The target was the hydrogenase nickel incorporation protein HypA from Actinomycetota.

Target sequence: MHEAHTASDLVRTAGVVALDEGAERVVSLTVRVGSLSHIDPESLRHQIEWHAKGTVVEGARVEVETGPPFSVDEPDRHASEVVLVSVDVGS

Starting minibinder: QLVIDEILFVYRFRLTLPDGKELELVAARVRIDGEPWILAQAFEADSGTPLPQLRAYSEEEVERMLGPQ

The predicted pose of the binder on its target:
């Protein structure tokens, strides 16, 4: 998985849902990067900001969290994934 | 009556509206009849009660809603 495709998918999903709920813009977007995903959080942030240009997501605060460290006792089922955590919208 | 050919990816996330109300969203990228779609279902965050509207968006609708990308 590469940051550009992932970022586009996140922006499209967040934007469509925001507009469907009647919002005029996305204020903040929080995503989580699995600890084994090989995705650099800062690269993903940059790609999200790039793909957001011209959409209702443009200008949103982008928070990128890292998932829990690998543990054989409590494996993270999203360790190799990027997941959408939350979207805050505004007028 | 929707026949989903394939589920491509599913996002489950919290949506916070401008008045502070929180919803839980499940948005699935799927393929219906060979074409990509986004299906979305909202739930009240506190109760988990589904709101009555399952929404489906074709790729064309997504592009119209978001503008050029």

All structures and outcomes described here were computed rather than measured.

The first step combined the binder mutations T16F, R55H, M65K and L66W. T16 had paired its backbone with target V87 and V89 and hydrogen-bonded to target D88, while R55 formed a salt bridge with target D20. On the binder's helix, M65 and L66 together covered target R12, G15, V16 and L19. Predicted affinity was greatly reduced, so the starting design remained the baseline. The variant could not be placed reliably on the target, and no single mutation could be blamed.

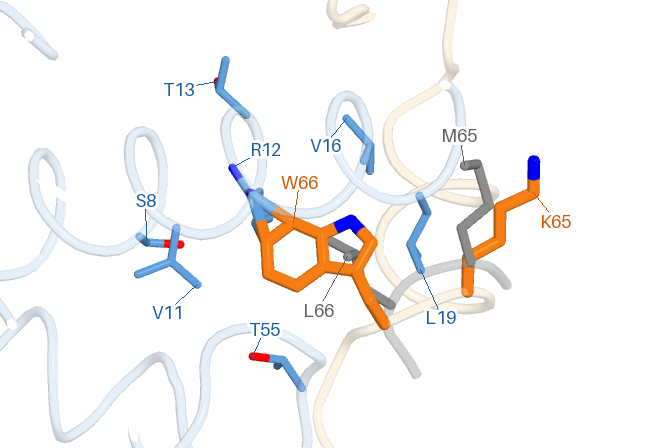
L66W and M65K near target R12, V16 and L19, with old side chains in gray, new ones in orange and target residues in blue. Each close-up shows one of several predicted models, with close polar atoms joined by dashes; the discussion ignores those that don't recur across predictions.

The next step, P68E, replaced a loop proline that had no lasting contact with the target. The mutation was predicted to leave the binder about as potent as the baseline, and it was not kept. The glutamate formed a salt bridge with target R12, but exposed charge pairs compete with water, which may explain the lack of gain.

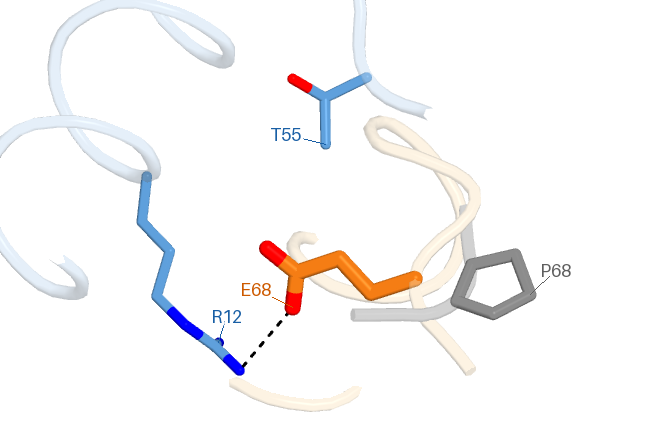
P68E with target R12 and T55.

R14E, P18A, P50Y and P52N came together. Binder R14 had paired its backbone with target V85 and V87 and leaned on target S86. Of the prolines, only P18 consistently touched the target, at V89 and G90. Placed in the baseline, the set shifted predicted binding unfavorably and was dropped. Backbone pairing survived and binder N52 hydrogen-bonded to target E21, but losing the packing against target S86 and V89 may have mattered more.

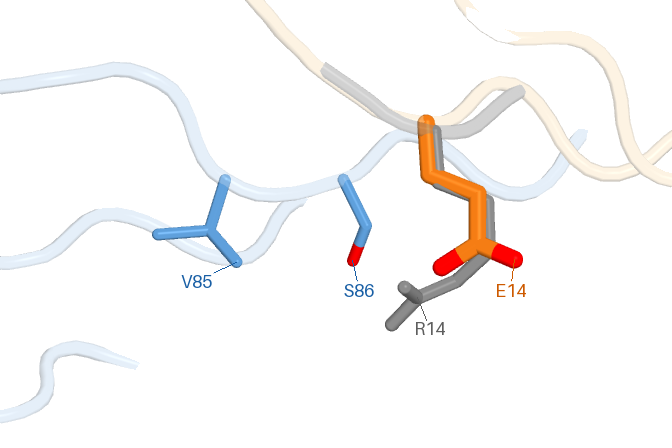
R14E beside target V85 and S86.

A40I was examined next, at a strand 3 alanine that only grazed target V17. Modelled binding was enhanced, and the variant became the baseline. Isoleucine rested against V17 and D20 of the target helix, and binder F9 gained contact with target D9. The larger hydrophobic side chain probably filled space that alanine had left empty.

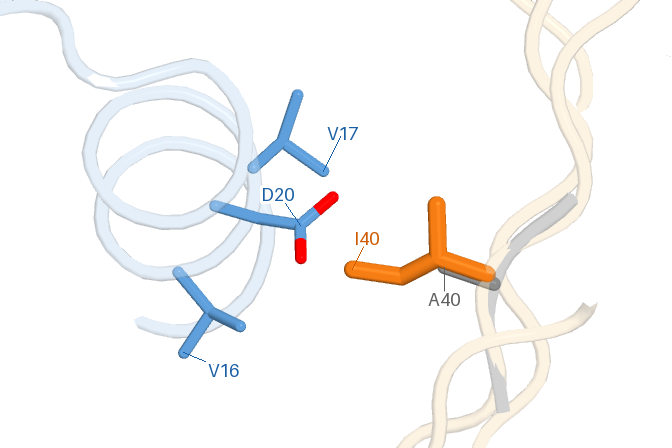
A40I facing target V16, V17 and D20.

The following step joined L17K, I38L, R55S and A56Q. Binder L17 had touched target E21, I38 lay against target V16, and R55 bridged to target D20 and E21, while A56 had no regular partner. The combination was predicted to strengthen binding and was carried forward. Binder S55 hydrogen-bonded to target D20, L38 still met target V16, K17 made only glancing contact and Q56 remained uninvolved. These contacts did not readily explain the gain or single out a mutation.

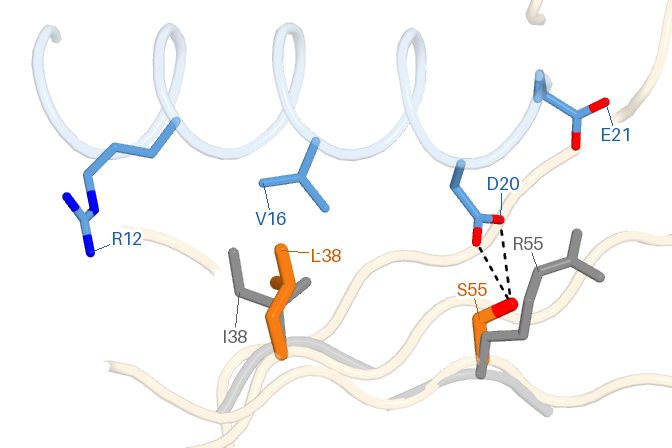
R55S and I38L with target R12, V16, D20 and E21.

S55Y then changed the serine that hydrogen-bonded to target D20. Afterward, computed affinity was much lower, and serine stayed. The tyrosine lay against that aspartate without the hydrogen bond, and binder I40 lost its own contact there. A bulky ring seemed poorly suited to presenting a hydroxyl to this carboxylate.

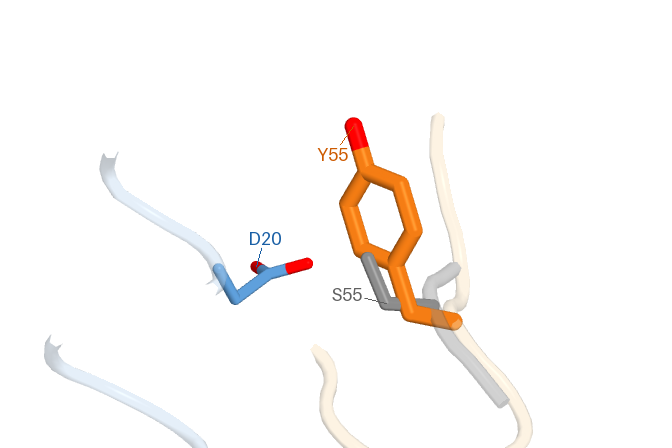
S55Y beside target D20.

F13L shortened a strand 1 side chain that had reached target T13, V17, L84, V85 and V87. Predicted affinity was essentially unchanged, and the baseline stood. Leucine kept the contacts with the target's strand but gave up those with its helix. New contacts elsewhere, including a salt bridge from binder K17 to target E21, may have compensated.

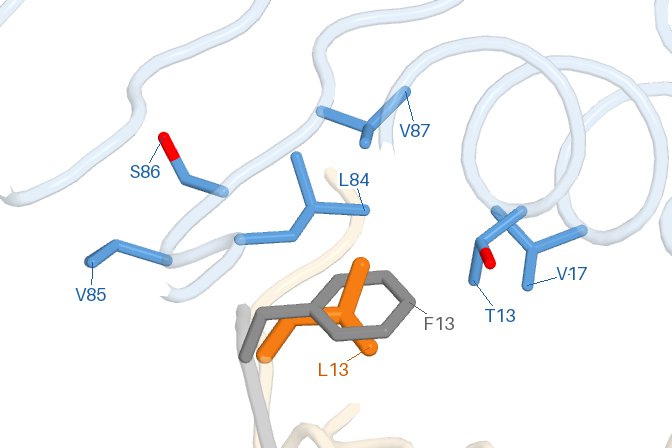
F13L among target T13, V17, L84, V85 and V87.

Next came R14E, L23M, I40H and E63D. Binder R14 had rested on target S86 and I40 on target V17 and D20, while L23 and E63 only brushed target E21 and R12, respectively. The set was predicted to render the binder far less potent and was discarded. Binder H40 added a hydrogen bond, D63 a salt bridge and M23 closer packing, yet E14 no longer reached target S86, and binder L15 lost target V17 and E21. The added contacts apparently could not replace the lost ones.

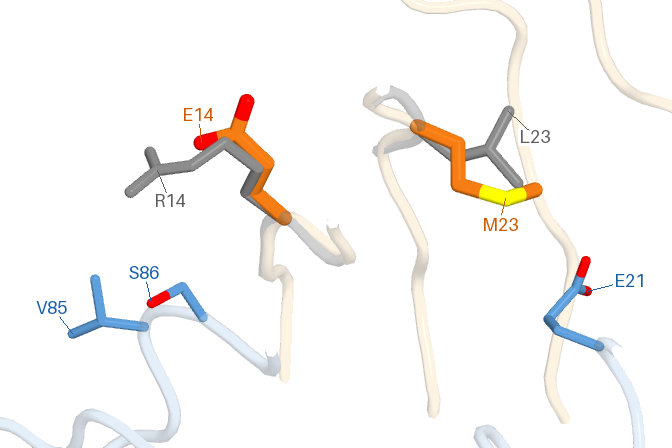
R14E and L23M with target E21, V85 and S86.

Another step combined L15M, P18S, I40G and M65Y. Binder L15 had contacted target V17, E21 and V89, and P18 target V89 and G90, while I40 and M65 lay along the target helix. Introduced into the baseline, these mutations shifted predicted binding sharply for the worse and were not retained. No dependable binding arrangement emerged, so the loss of hydrophobic packing was only a possible cause.

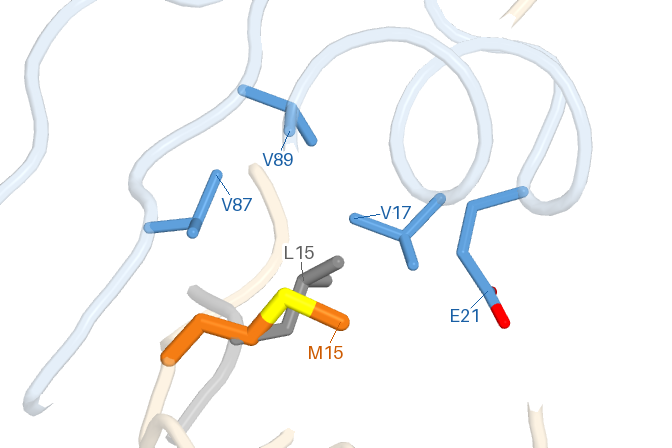
L15M, overlaid on the earlier design's pose, near target V17, E21, V87 and V89.

V62I was examined at a binder helix position that touched target V16. Computed binding was largely unaffected, so valine remained. Isoleucine made the same contact, suggesting that the site had room for an extra carbon but little use for it.

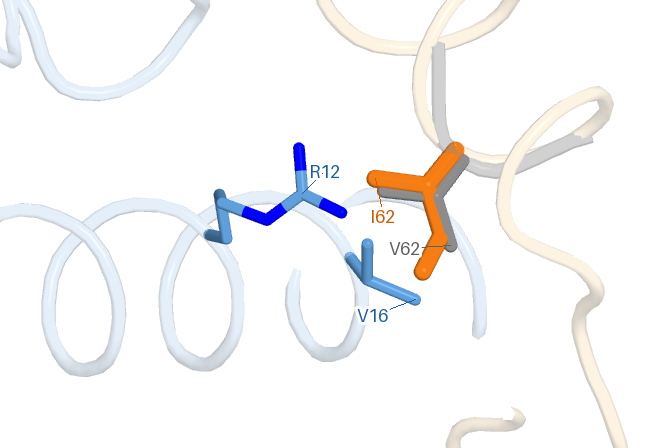
V62I near target R12 and V16.

L23R, R29K, S55N and E59Q followed. Binder L23 and R29 had skimmed target E21 and D9, respectively, S55 hydrogen-bonded to target D20, and E59 paired with target R12. The set was predicted to leave binding about the same and was not adopted. Binder N55 preserved the hydrogen bond, and R23 gained a salt bridge with target E21, while K29 and Q59 held no stable contacts. Gains and losses may have cancelled.

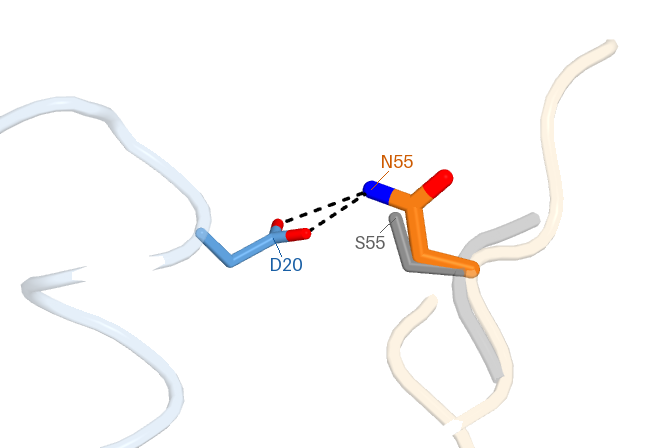
S55N beside target D20.

V62D put a charge in place of the valine lying against target V16. After this mutation, predicted affinity was lower, and the baseline was retained. Aspartate formed a salt bridge with target R12, but binder E59 lost its bridge to that arginine, and the valine's packing disappeared. The likely net effect was to exchange one charge pair for another while sacrificing hydrophobic contact.

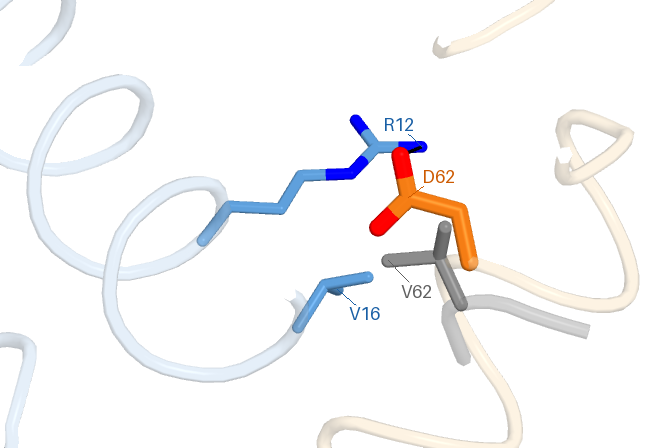
V62D near target R12 and V16.

The next step grouped L15I, T16V and P18A with V62D. The original residues at 15, 16 and 18 had all met target V89, with T16 also hydrogen-bonding to target D88, while V62 touched target V16. Modelled affinity was greatly reduced, and the set was dropped. Backbone pairing persisted, but binder I15 missed target V17, and valine at 16 lacked threonine's hydroxyl and its bond to target D88. These losses may have added to the cost of V62D alone.

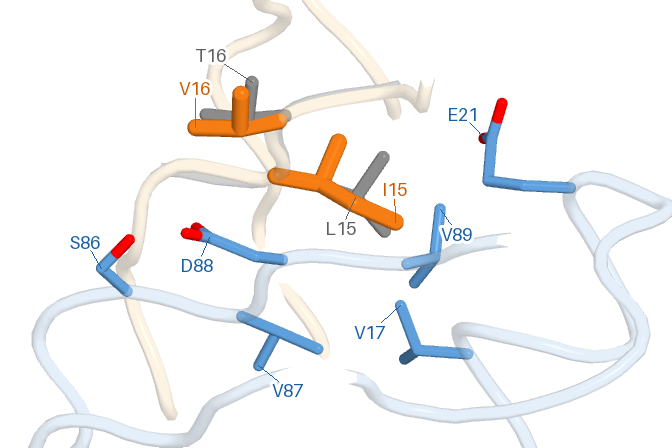
L15I and T16V with target V17, E21, V87, D88 and V89.

F13I, K17E, S55A and L66F were tried together. Binder F13 had spanned the target's helix and strand, K17 sat near target E21, S55 bonded to target D20, and L66 covered target R12, G15 and V16. The mutations were predicted to make the binder less potent and were set aside. Binder I13 lost the helix contacts, E17 brought like charge near target E21, A55 offered no hydrogen bond, and F66 left target V16. Any of these could have contributed.

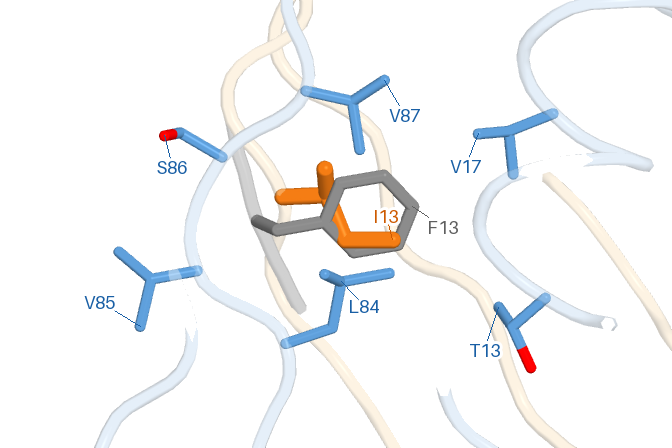
F13I among target T13, V17, L84, S86 and V87.

E35R reversed the charge of a strand 3 residue with no persistent target partner. Placed in the baseline, it left predicted binding roughly where it was and was not kept. Arginine found no partner either, as would fit a position outside the interface.

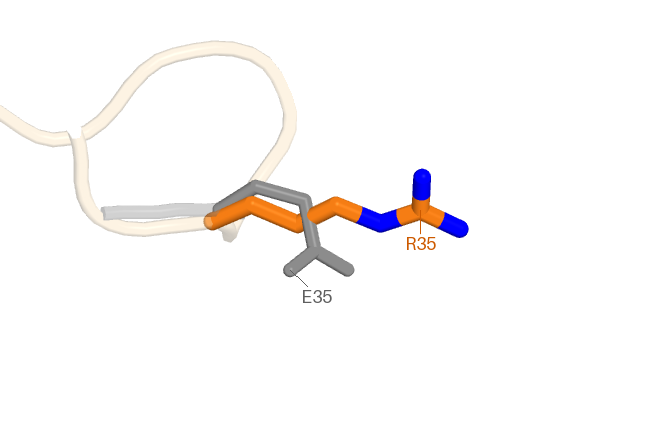
E35R, with no target residue close enough to be drawn.

L66R was examined where the binder's leucine lay across target R12, G15 and V16. Predicted binding was diminished, so leucine stayed. Arginine made only marginal contact with target R12, G54, T55 and V56. A long, positive side chain was probably a poor cover for a nonpolar patch bordered by another arginine.

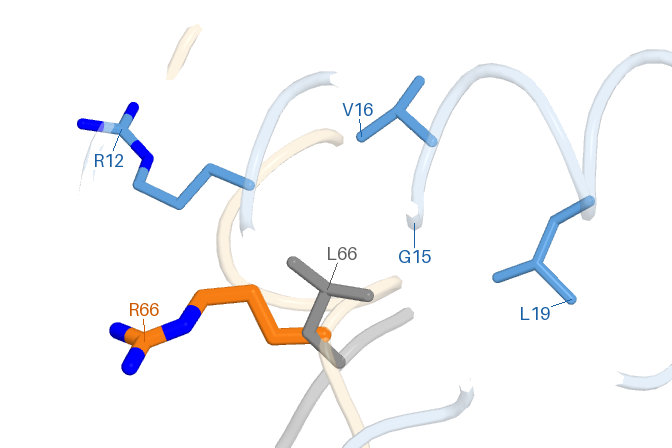
L66R near target R12, G15, V16 and L19.

R29W replaced a strand 2 arginine that scarcely reached target D9. The mutation was predicted to strengthen binding and entered the baseline. Tryptophan lay against target R12 and hydrogen-bonded to target T13. Its broad ring and indole NH plausibly suited a site that offered both an arginine to pack against and a hydroxyl to bond with.

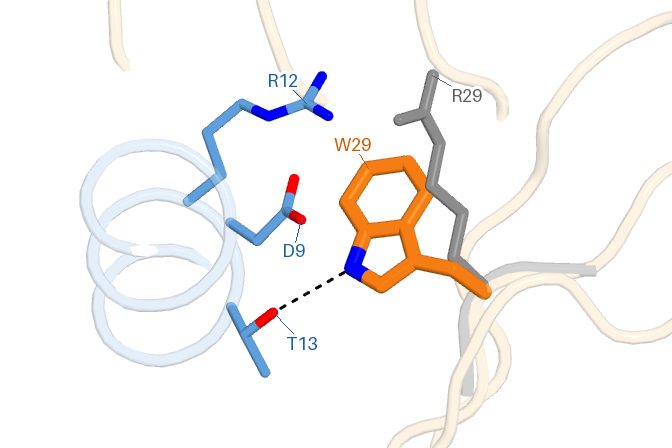
R29W with target D9, R12 and T13.

This design was the best overall. It carried L17K, R29W, I38L, A40I, R55S and A56Q, and its predicted binding was far better than that of the start.

Final sequence: QLVIDEILFVYRFRLTKPDGKELELVAAWVRIDGEPWLLIQAFEADSGTPLPQLSQYSEEEVERMLGPQ

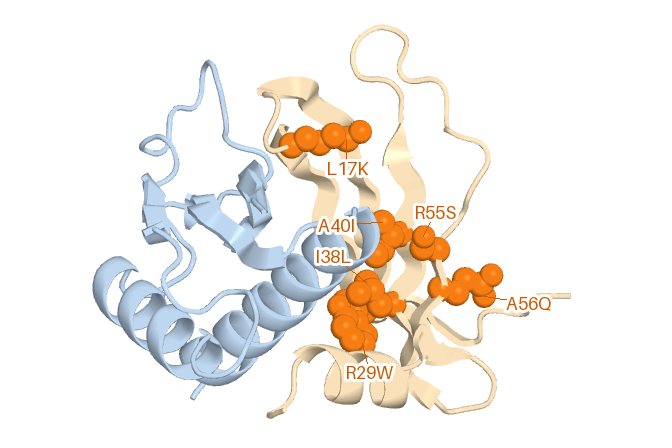
The final complex, with the target in pale blue, the binder in pale orange and side chains that differ from the start as orange spheres.

The predictions favored a binder that paired with the target's strand and covered the neighboring helix. Binder R14 and T16 supplied backbone hydrogen bonds to target V85, V87 and V89, flanked by packing from binder Y11, F13, L15 and P18. Against target V16 and V17, the favored design used nonpolar side chains at binder positions 38, 40, 62, 65 and 66, with isoleucine preferred over alanine at 40. Around that patch, the predictions favored tryptophan at 29 and a compact hydrogen-bond donor at 55, which shared target D20 with binder Y57, while binder E59 and E63 paired with target R12.

Leucine at 13 and isoleucine at 62 were tolerated. The predictions argued against tyrosine at 55, aspartate at 62 and arginine at 66, and gave no support to buying extra salt bridges at the expense of hydrophobic packing.